# Antibody Fv design against a bacterial cold shock domain-containing protein

Target sequence: MTGTIKTLRTEKGFGFISDGAGQEYFFHQSAIYGEGIDKLREGDSVEFDLGAAGPKGPRAENVRRTST

Starting Fv, with heavy chain (HC) and light chain (LC) each numbered sequentially: VH: QVQLQQPGAELVKPGASVKLSCKASGYTFTSFLMNWVKQRPGQGLEWIGNVIPANGSTNYNEKFKNKATLTVDTSSSTAYMQLSSLTSDDSAFYYCVRSINTAFEYWGQGTLVTVSA VL: EIVMTQAAPSVPVTPGESVSISCRSSKSLLQDDGNIYLNWFLQRPGQSPQLLIYRVSNRFSGVPDRFSGSGSETAFTLRTSRVEAEDVGVYYCMQISEESVTFGSGTKLELK

Every structure and outcome here came from computer prediction, and none was measured in an experiment.

## Round 1: HC I100T and LC D33L

HC I100, in CDR-H3, packed against target G22 and Q23. LC D33, in CDR-L1, lay on target F14 and F16 and made a backbone hydrogen bond to R9. Predicted affinity fell sharply, and the starting design remained the current lead. No reliable pose emerged, leaving the cause unresolved.

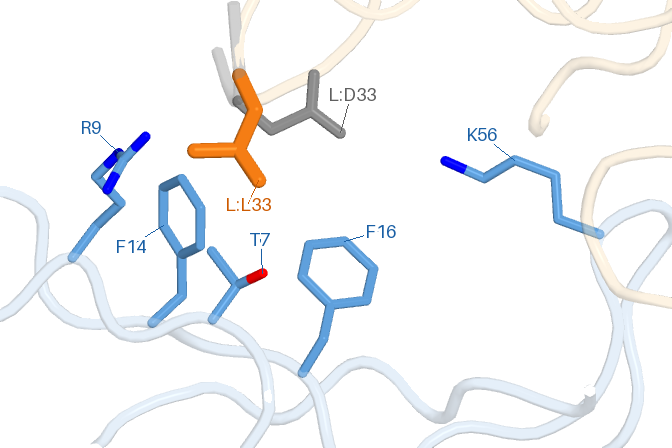
LC D33L near target R9, F14, F16 and K56, with the old side chain gray, the new one orange and target residues blue. In every panel, a dashed line is a polar contact in that particular model; the text follows the consensus of the predictions, so the two can differ.

## Round 2: LC V101I

LC V101, in CDR-L3, only grazed target P55. The mutation left predicted binding essentially unchanged and was not kept. The longer isoleucine packed on P55, and LC D33 gained a salt bridge to target K56, but these contacts apparently added little.

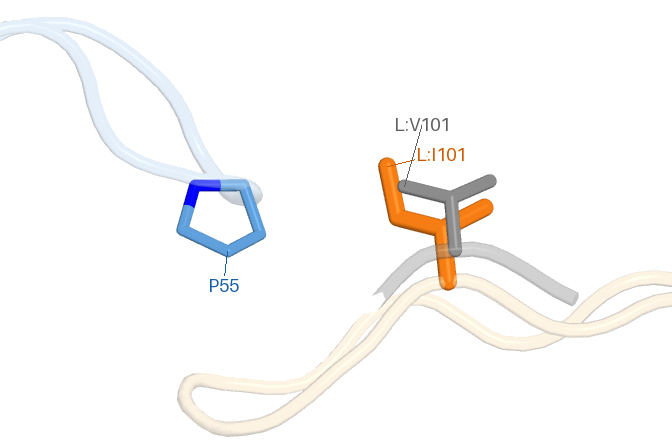
LC V101I beside target P55.

## Round 3: HC S57Y and LC Q31W/E99V

HC S57, in CDR-H2, touched target A52 and hydrogen-bonded to the A53 backbone. LC Q31 brushed target K56, while LC E99 had no stable contact. The calculation strongly disfavored the set, which was dropped. Bulky rings may have crowded the target's loop, but without a dependable pose this remained conjecture.

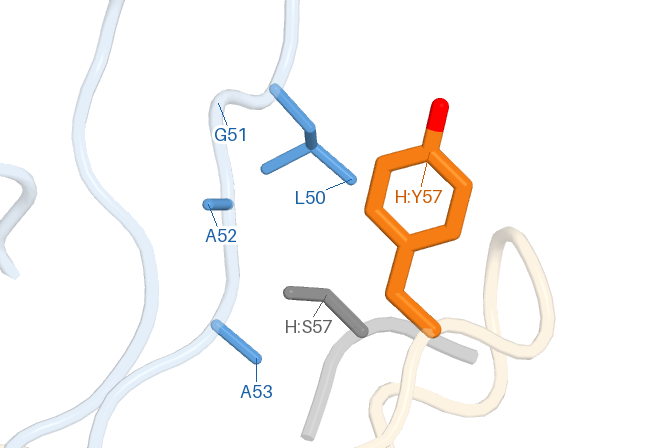
HC S57Y alongside target L50, G51, A52 and A53.

## Round 4: HC I100Q and LC E98Y/S100I

HC I100 rested on target G22 and Q23. In CDR-L3, LC E98 packed and paired its charge with target K56, whereas LC S100 made no lasting contact. The variant was predicted to bind much worse and was discarded. Its placement was uncertain, so neither the removed charge nor the more polar HC Q100 could be singled out.

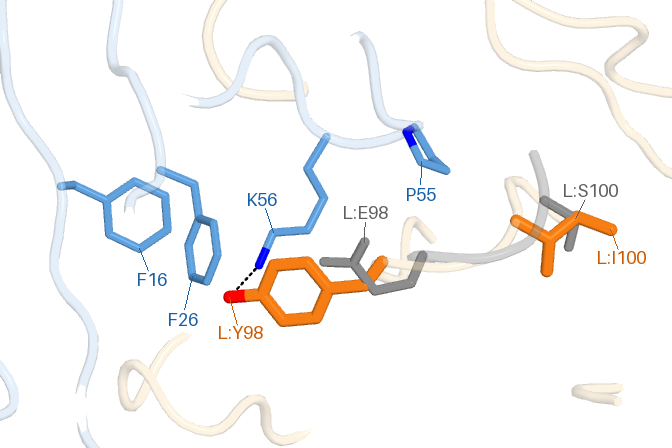
LC E98Y/S100I with target F16, F26, P55 and K56.

## Round 5: HC N59F

HC N59, in CDR-H2, lay against target A53 and G54. Predicted affinity rose, and this variant became the current lead. Phenylalanine kept those contacts and reached P55 as well. Alanine, glycine and proline offer a compact, largely nonpolar surface, which a flat ring probably covered better than an amide.

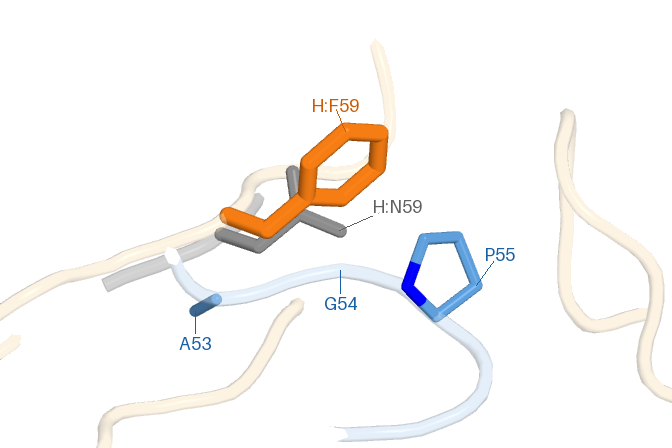
HC N59F against target A53, G54 and P55.

## Round 6: HC I52N and LC Q31Y/D33L

HC I52, in CDR-H2, packed on target L50, A53 and P58. LC Q31 skimmed target K56, and LC D33 touched F14. This combination was heavily disfavored by the calculation and set aside. No trustworthy pose was available to explain the loss, though LC D33L had now appeared in two such variants.

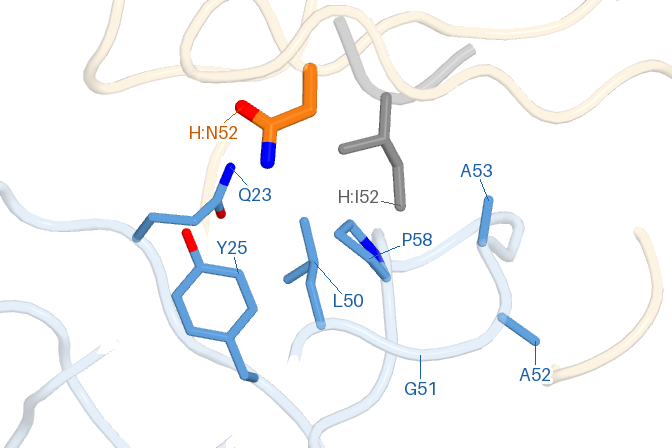
HC I52N near target L50, A53 and P58.

## Round 7: LC S97E/E98M

LC S97 sat at the fringe of target P55 and K56, and LC E98 held its salt bridge to K56. Predicted affinity stayed about level, so the current lead stood. LC E97 remained peripheral, while LC M98 packed on target F26 and K56. The salt bridge thus seemed dispensable here, perhaps offset by methionine's nonpolar packing or the neighboring new acid.

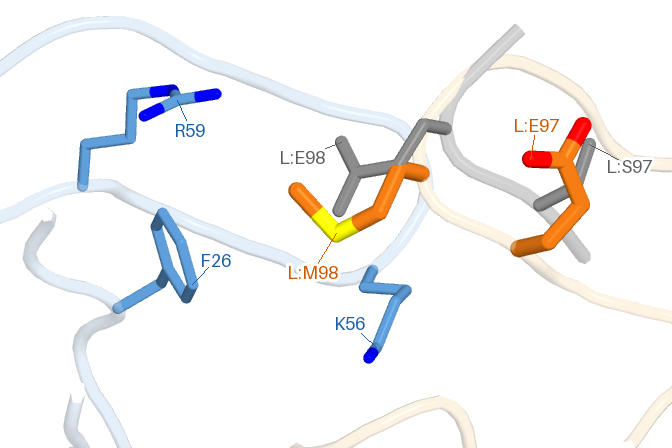
LC S97E/E98M with target F26, K56 and R59.

## Round 8: HC I100T and LC Y37F

In the current lead, HC I100 touched target Q23, and LC Y37, in CDR-L1, packed on K56. The pair was predicted to bind far worse and was not retained. Both replacements kept those partners, but HC L33, N55 and S57 lost their packing on target P58, L50 and A52, respectively. That suggested a shifted pose, although the local contacts did not reveal which mutation was responsible.

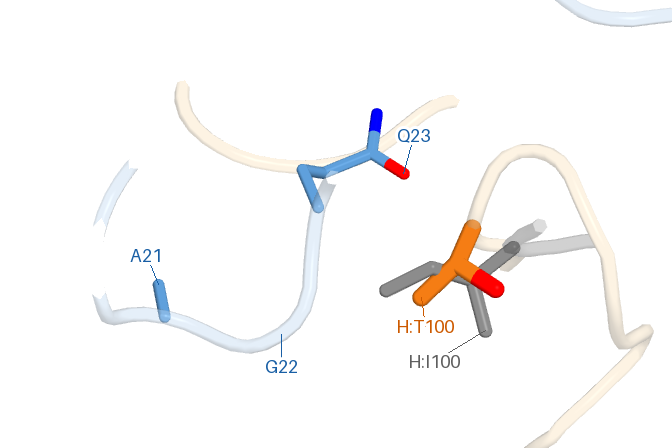
HC I100T beside target A21, G22 and Q23.

## Round 9: HC L33Y/A54Y/N101Y

HC L33, in CDR-H1, packed on target G57 and P58, and HC A54 barely reached L50. HC N101, in CDR-H3, lay on target E24 and hydrogen-bonded to the G22 and E24 backbones. Predicted affinity dropped steeply, leaving the current lead in place.

The tyrosines found new target partners: HC Y33 added Q23, HC Y54 packed on M1 and L50, and HC Y101 moved to F16, F26 and K56. However, the asparagine's hydrogen bonds vanished, as did contacts from HC N55 and S57. Extra aromatic packing may have been poor compensation for a small amide fitted to exposed backbone.

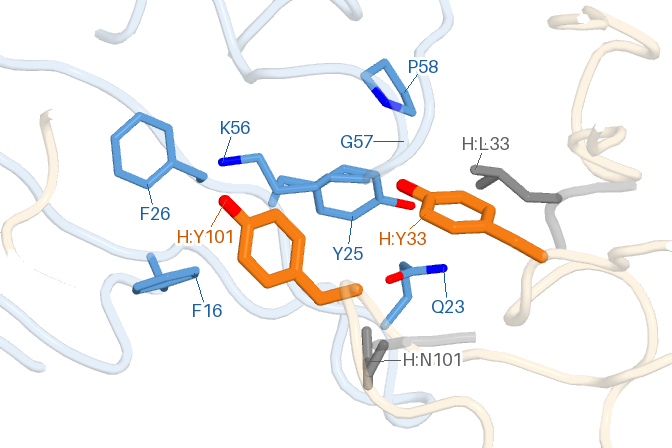
HC L33Y/N101Y among target F16, Q23, F26, K56, G57 and P58.

## Round 10: HC I100F

HC I100 packed on target Q23. The calculation showed no clear preference for the mutation, and the current lead was unchanged. The ring covered both G22 and Q23, so the site evidently had room for it, without an appreciable predicted benefit.

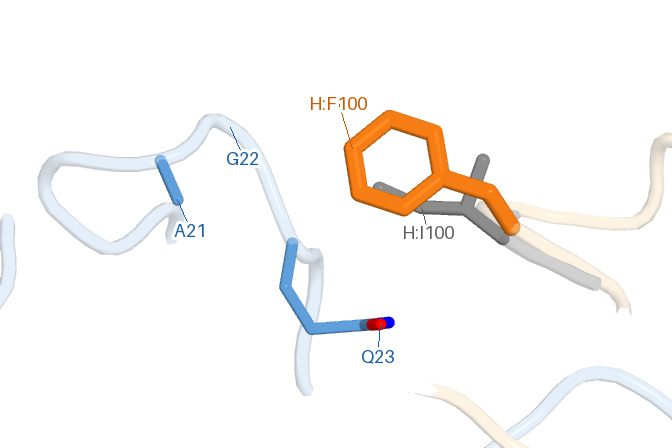
HC I100F beside target A21, G22 and Q23.

## Round 11: HC I52T/I100F

HC I52 contacted target L50, A53 and P58, while HC I100 met Q23. Together the mutations were predicted to bind better, and both entered the current lead.

HC T52 retained only P58, and HC F100 again covered G22 and Q23. HC N50 gained a hydrogen bond to the target P55 backbone and HC N101 engaged Q23, although HC N55 let go of L50 and G51 and HC L33 left P58. Since HC I100F alone had been neutral, the gain pointed to threonine or the pairing. A smaller, still β-branched side chain may have let the target loop settle differently.

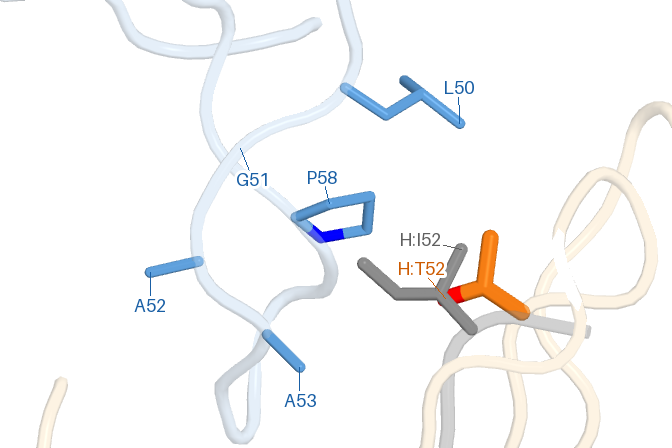
HC I52T near target L50, A53 and P58.

## Round 12: HC F32I/E105D and LC G34Y

HC F32 lightly touched target A21; neither HC E105 nor LC G34 made steady contact. The calculation favored this set, and all three mutations were carried forward.

LC Y34 packed on target K12 and F14, where a ring could meet both the lysine's aliphatic stem and an exposed aromatic face. HC I32 and D105 had no stable target partners. Elsewhere, HC S31 gained a hydrogen bond to target D19, LC D33 reached F26, and HC T102 left K56. The tyrosine was the most direct explanation, but it was never tested alone.

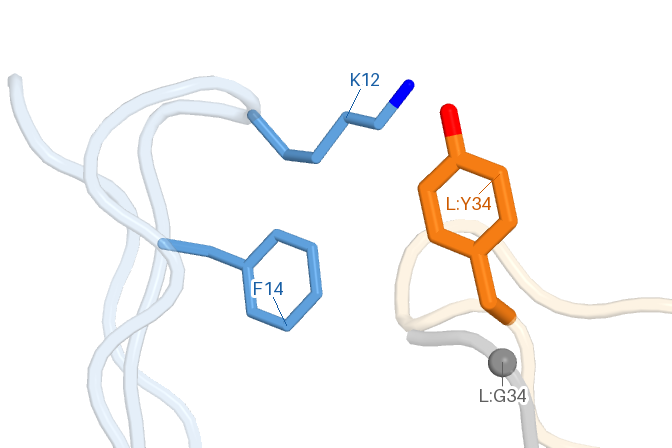
LC G34Y against target K12 and F14.

## Round 13: LC D33S/Y34V

LC D33 lay across target F14, F16 and F26, next to LC Y34 on K12 and F14. Predicted affinity fell, and neither mutation was adopted. LC S33 merely grazed target K56, while LC V34 touched F14 and F26 but missed K12. Shrinking both residues probably left this aromatic patch less well covered.

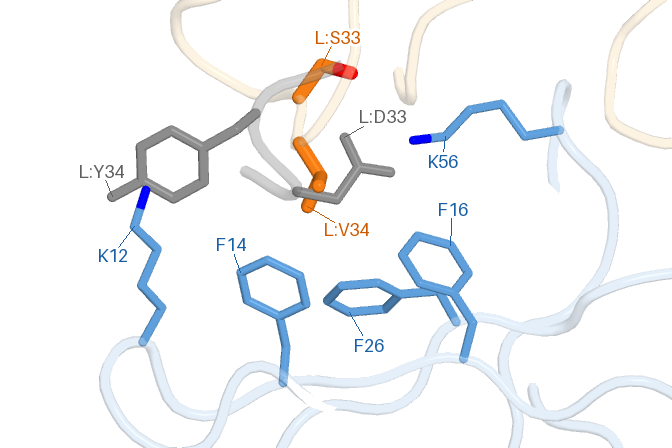
LC D33S/Y34V with target K12, F14, F16, F26 and K56.

## Round 14: HC F59Y and LC D33R/N35D

HC F59 covered target A53 through P55. LC D33 rested on target F14, F16 and F26, and LC N35 just reached F16. This variant was predicted to bind worse, so the current lead held. HC Y59 preserved the ring's contacts, but LC R33 only brushed target K12, LC D35 disengaged, and LC Y34 lost K12. Disruption of CDR-L1 seemed the likelier cause, possibly through placing arginine near a lysine.

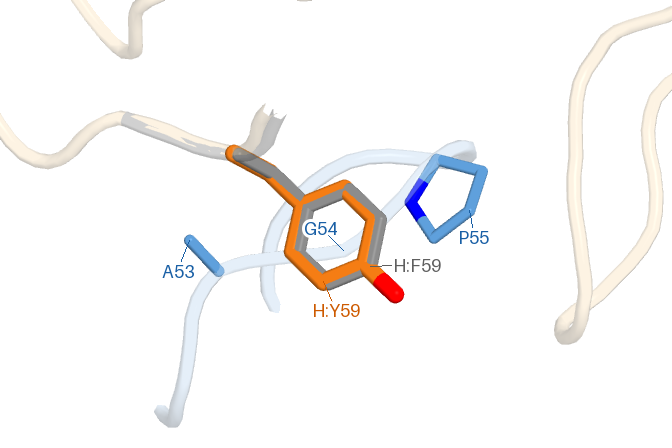
HC F59Y against target A53, G54 and P55.

## Round 15: HC F100L and LC D33N/E98D

HC F100 packed on target G22 and Q23, and LC D33 on F14, F16 and F26. LC E98 packed on target K56 and formed salt bridges with K56 and R59. Despite their conservative chemistry, the mutations were strongly disfavored by the calculation and were left out.

HC L100 kept only Q23. LC N33 retained F16 and hydrogen-bonded to target E24, while the shorter LC D98 kept only the K56 salt bridge. HC S31 and N101 also lost hydrogen bonds. Several small losses may have added up.

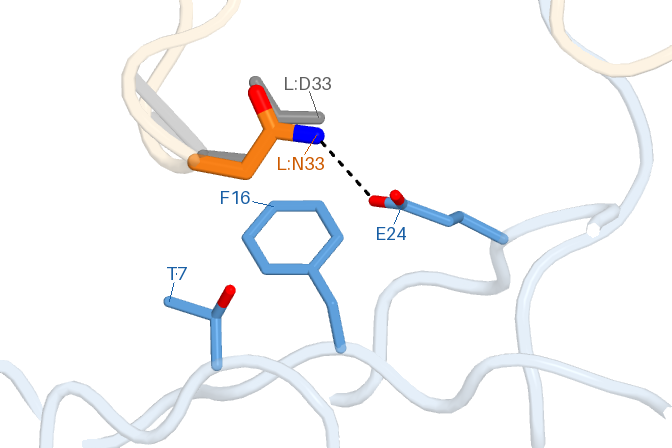
LC D33N near target T7, F16 and E24, with the old binder overlaid on the new pose.

## The resulting design

The round 12 design was best overall, carrying HC F32I/I52T/N59F/I100F/E105D and LC G34Y. It was predicted to bind far better than the start, with a confidently modelled interface.

Final sequence: VH: QVQLQQPGAELVKPGASVKLSCKASGYTFTSILMNWVKQRPGQGLEWIGNVTPANGSTFYNEKFKNKATLTVDTSSSTAYMQLSSLTSDDSAFYYCVRSFNTAFDYWGQGTLVTVSA VL: EIVMTQAAPSVPVTPGESVSISCRSSKSLLQDDYNIYLNWFLQRPGQSPQLLIYRVSNRFSGVPDRFSGSGSETAFTLRTSRVEAEDVGVYYCMQISEESVTFGSGTKLELK

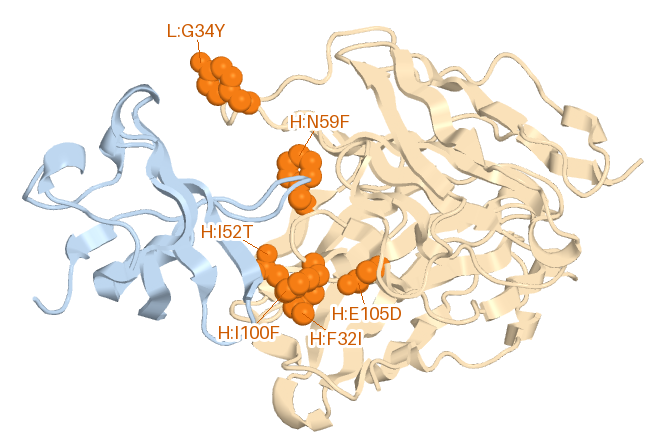
The whole final complex, with the target pale blue, the binder pale orange and side chains differing from the start as orange spheres.

## What the predictions favored for this target

On the target's A53–P58 loop, the predictions favored a ring at HC 59, the only improvement from a lone mutation, and a compact threonine at HC 52 when paired with HC F100. HC L33 and W47 supplied further packing, and HC N50 hydrogen-bonded to the loop's backbone. Target K56 was met by LC Q31, Y37, I96 and E98. A long side chain seemed to suit LC 98, with glutamate also reaching target R59 and methionine tolerated alongside LC S97E.

Along target G22–E24, the favored designs kept the hydrogen-bonding amide of HC N101 beside isoleucine or phenylalanine at HC 100. On the patch formed by target K12, F14, F16 and F26, the best design combined aspartate at LC 33 with tyrosine at LC 34.

The predictions argued against replacing LC D33, putting threonine, glutamine or leucine at HC 100, and introducing large rings at LC 31 or HC 33, 54, 57 and 101. Each of these warnings came from combined mutations, so none established the cost of an individual change.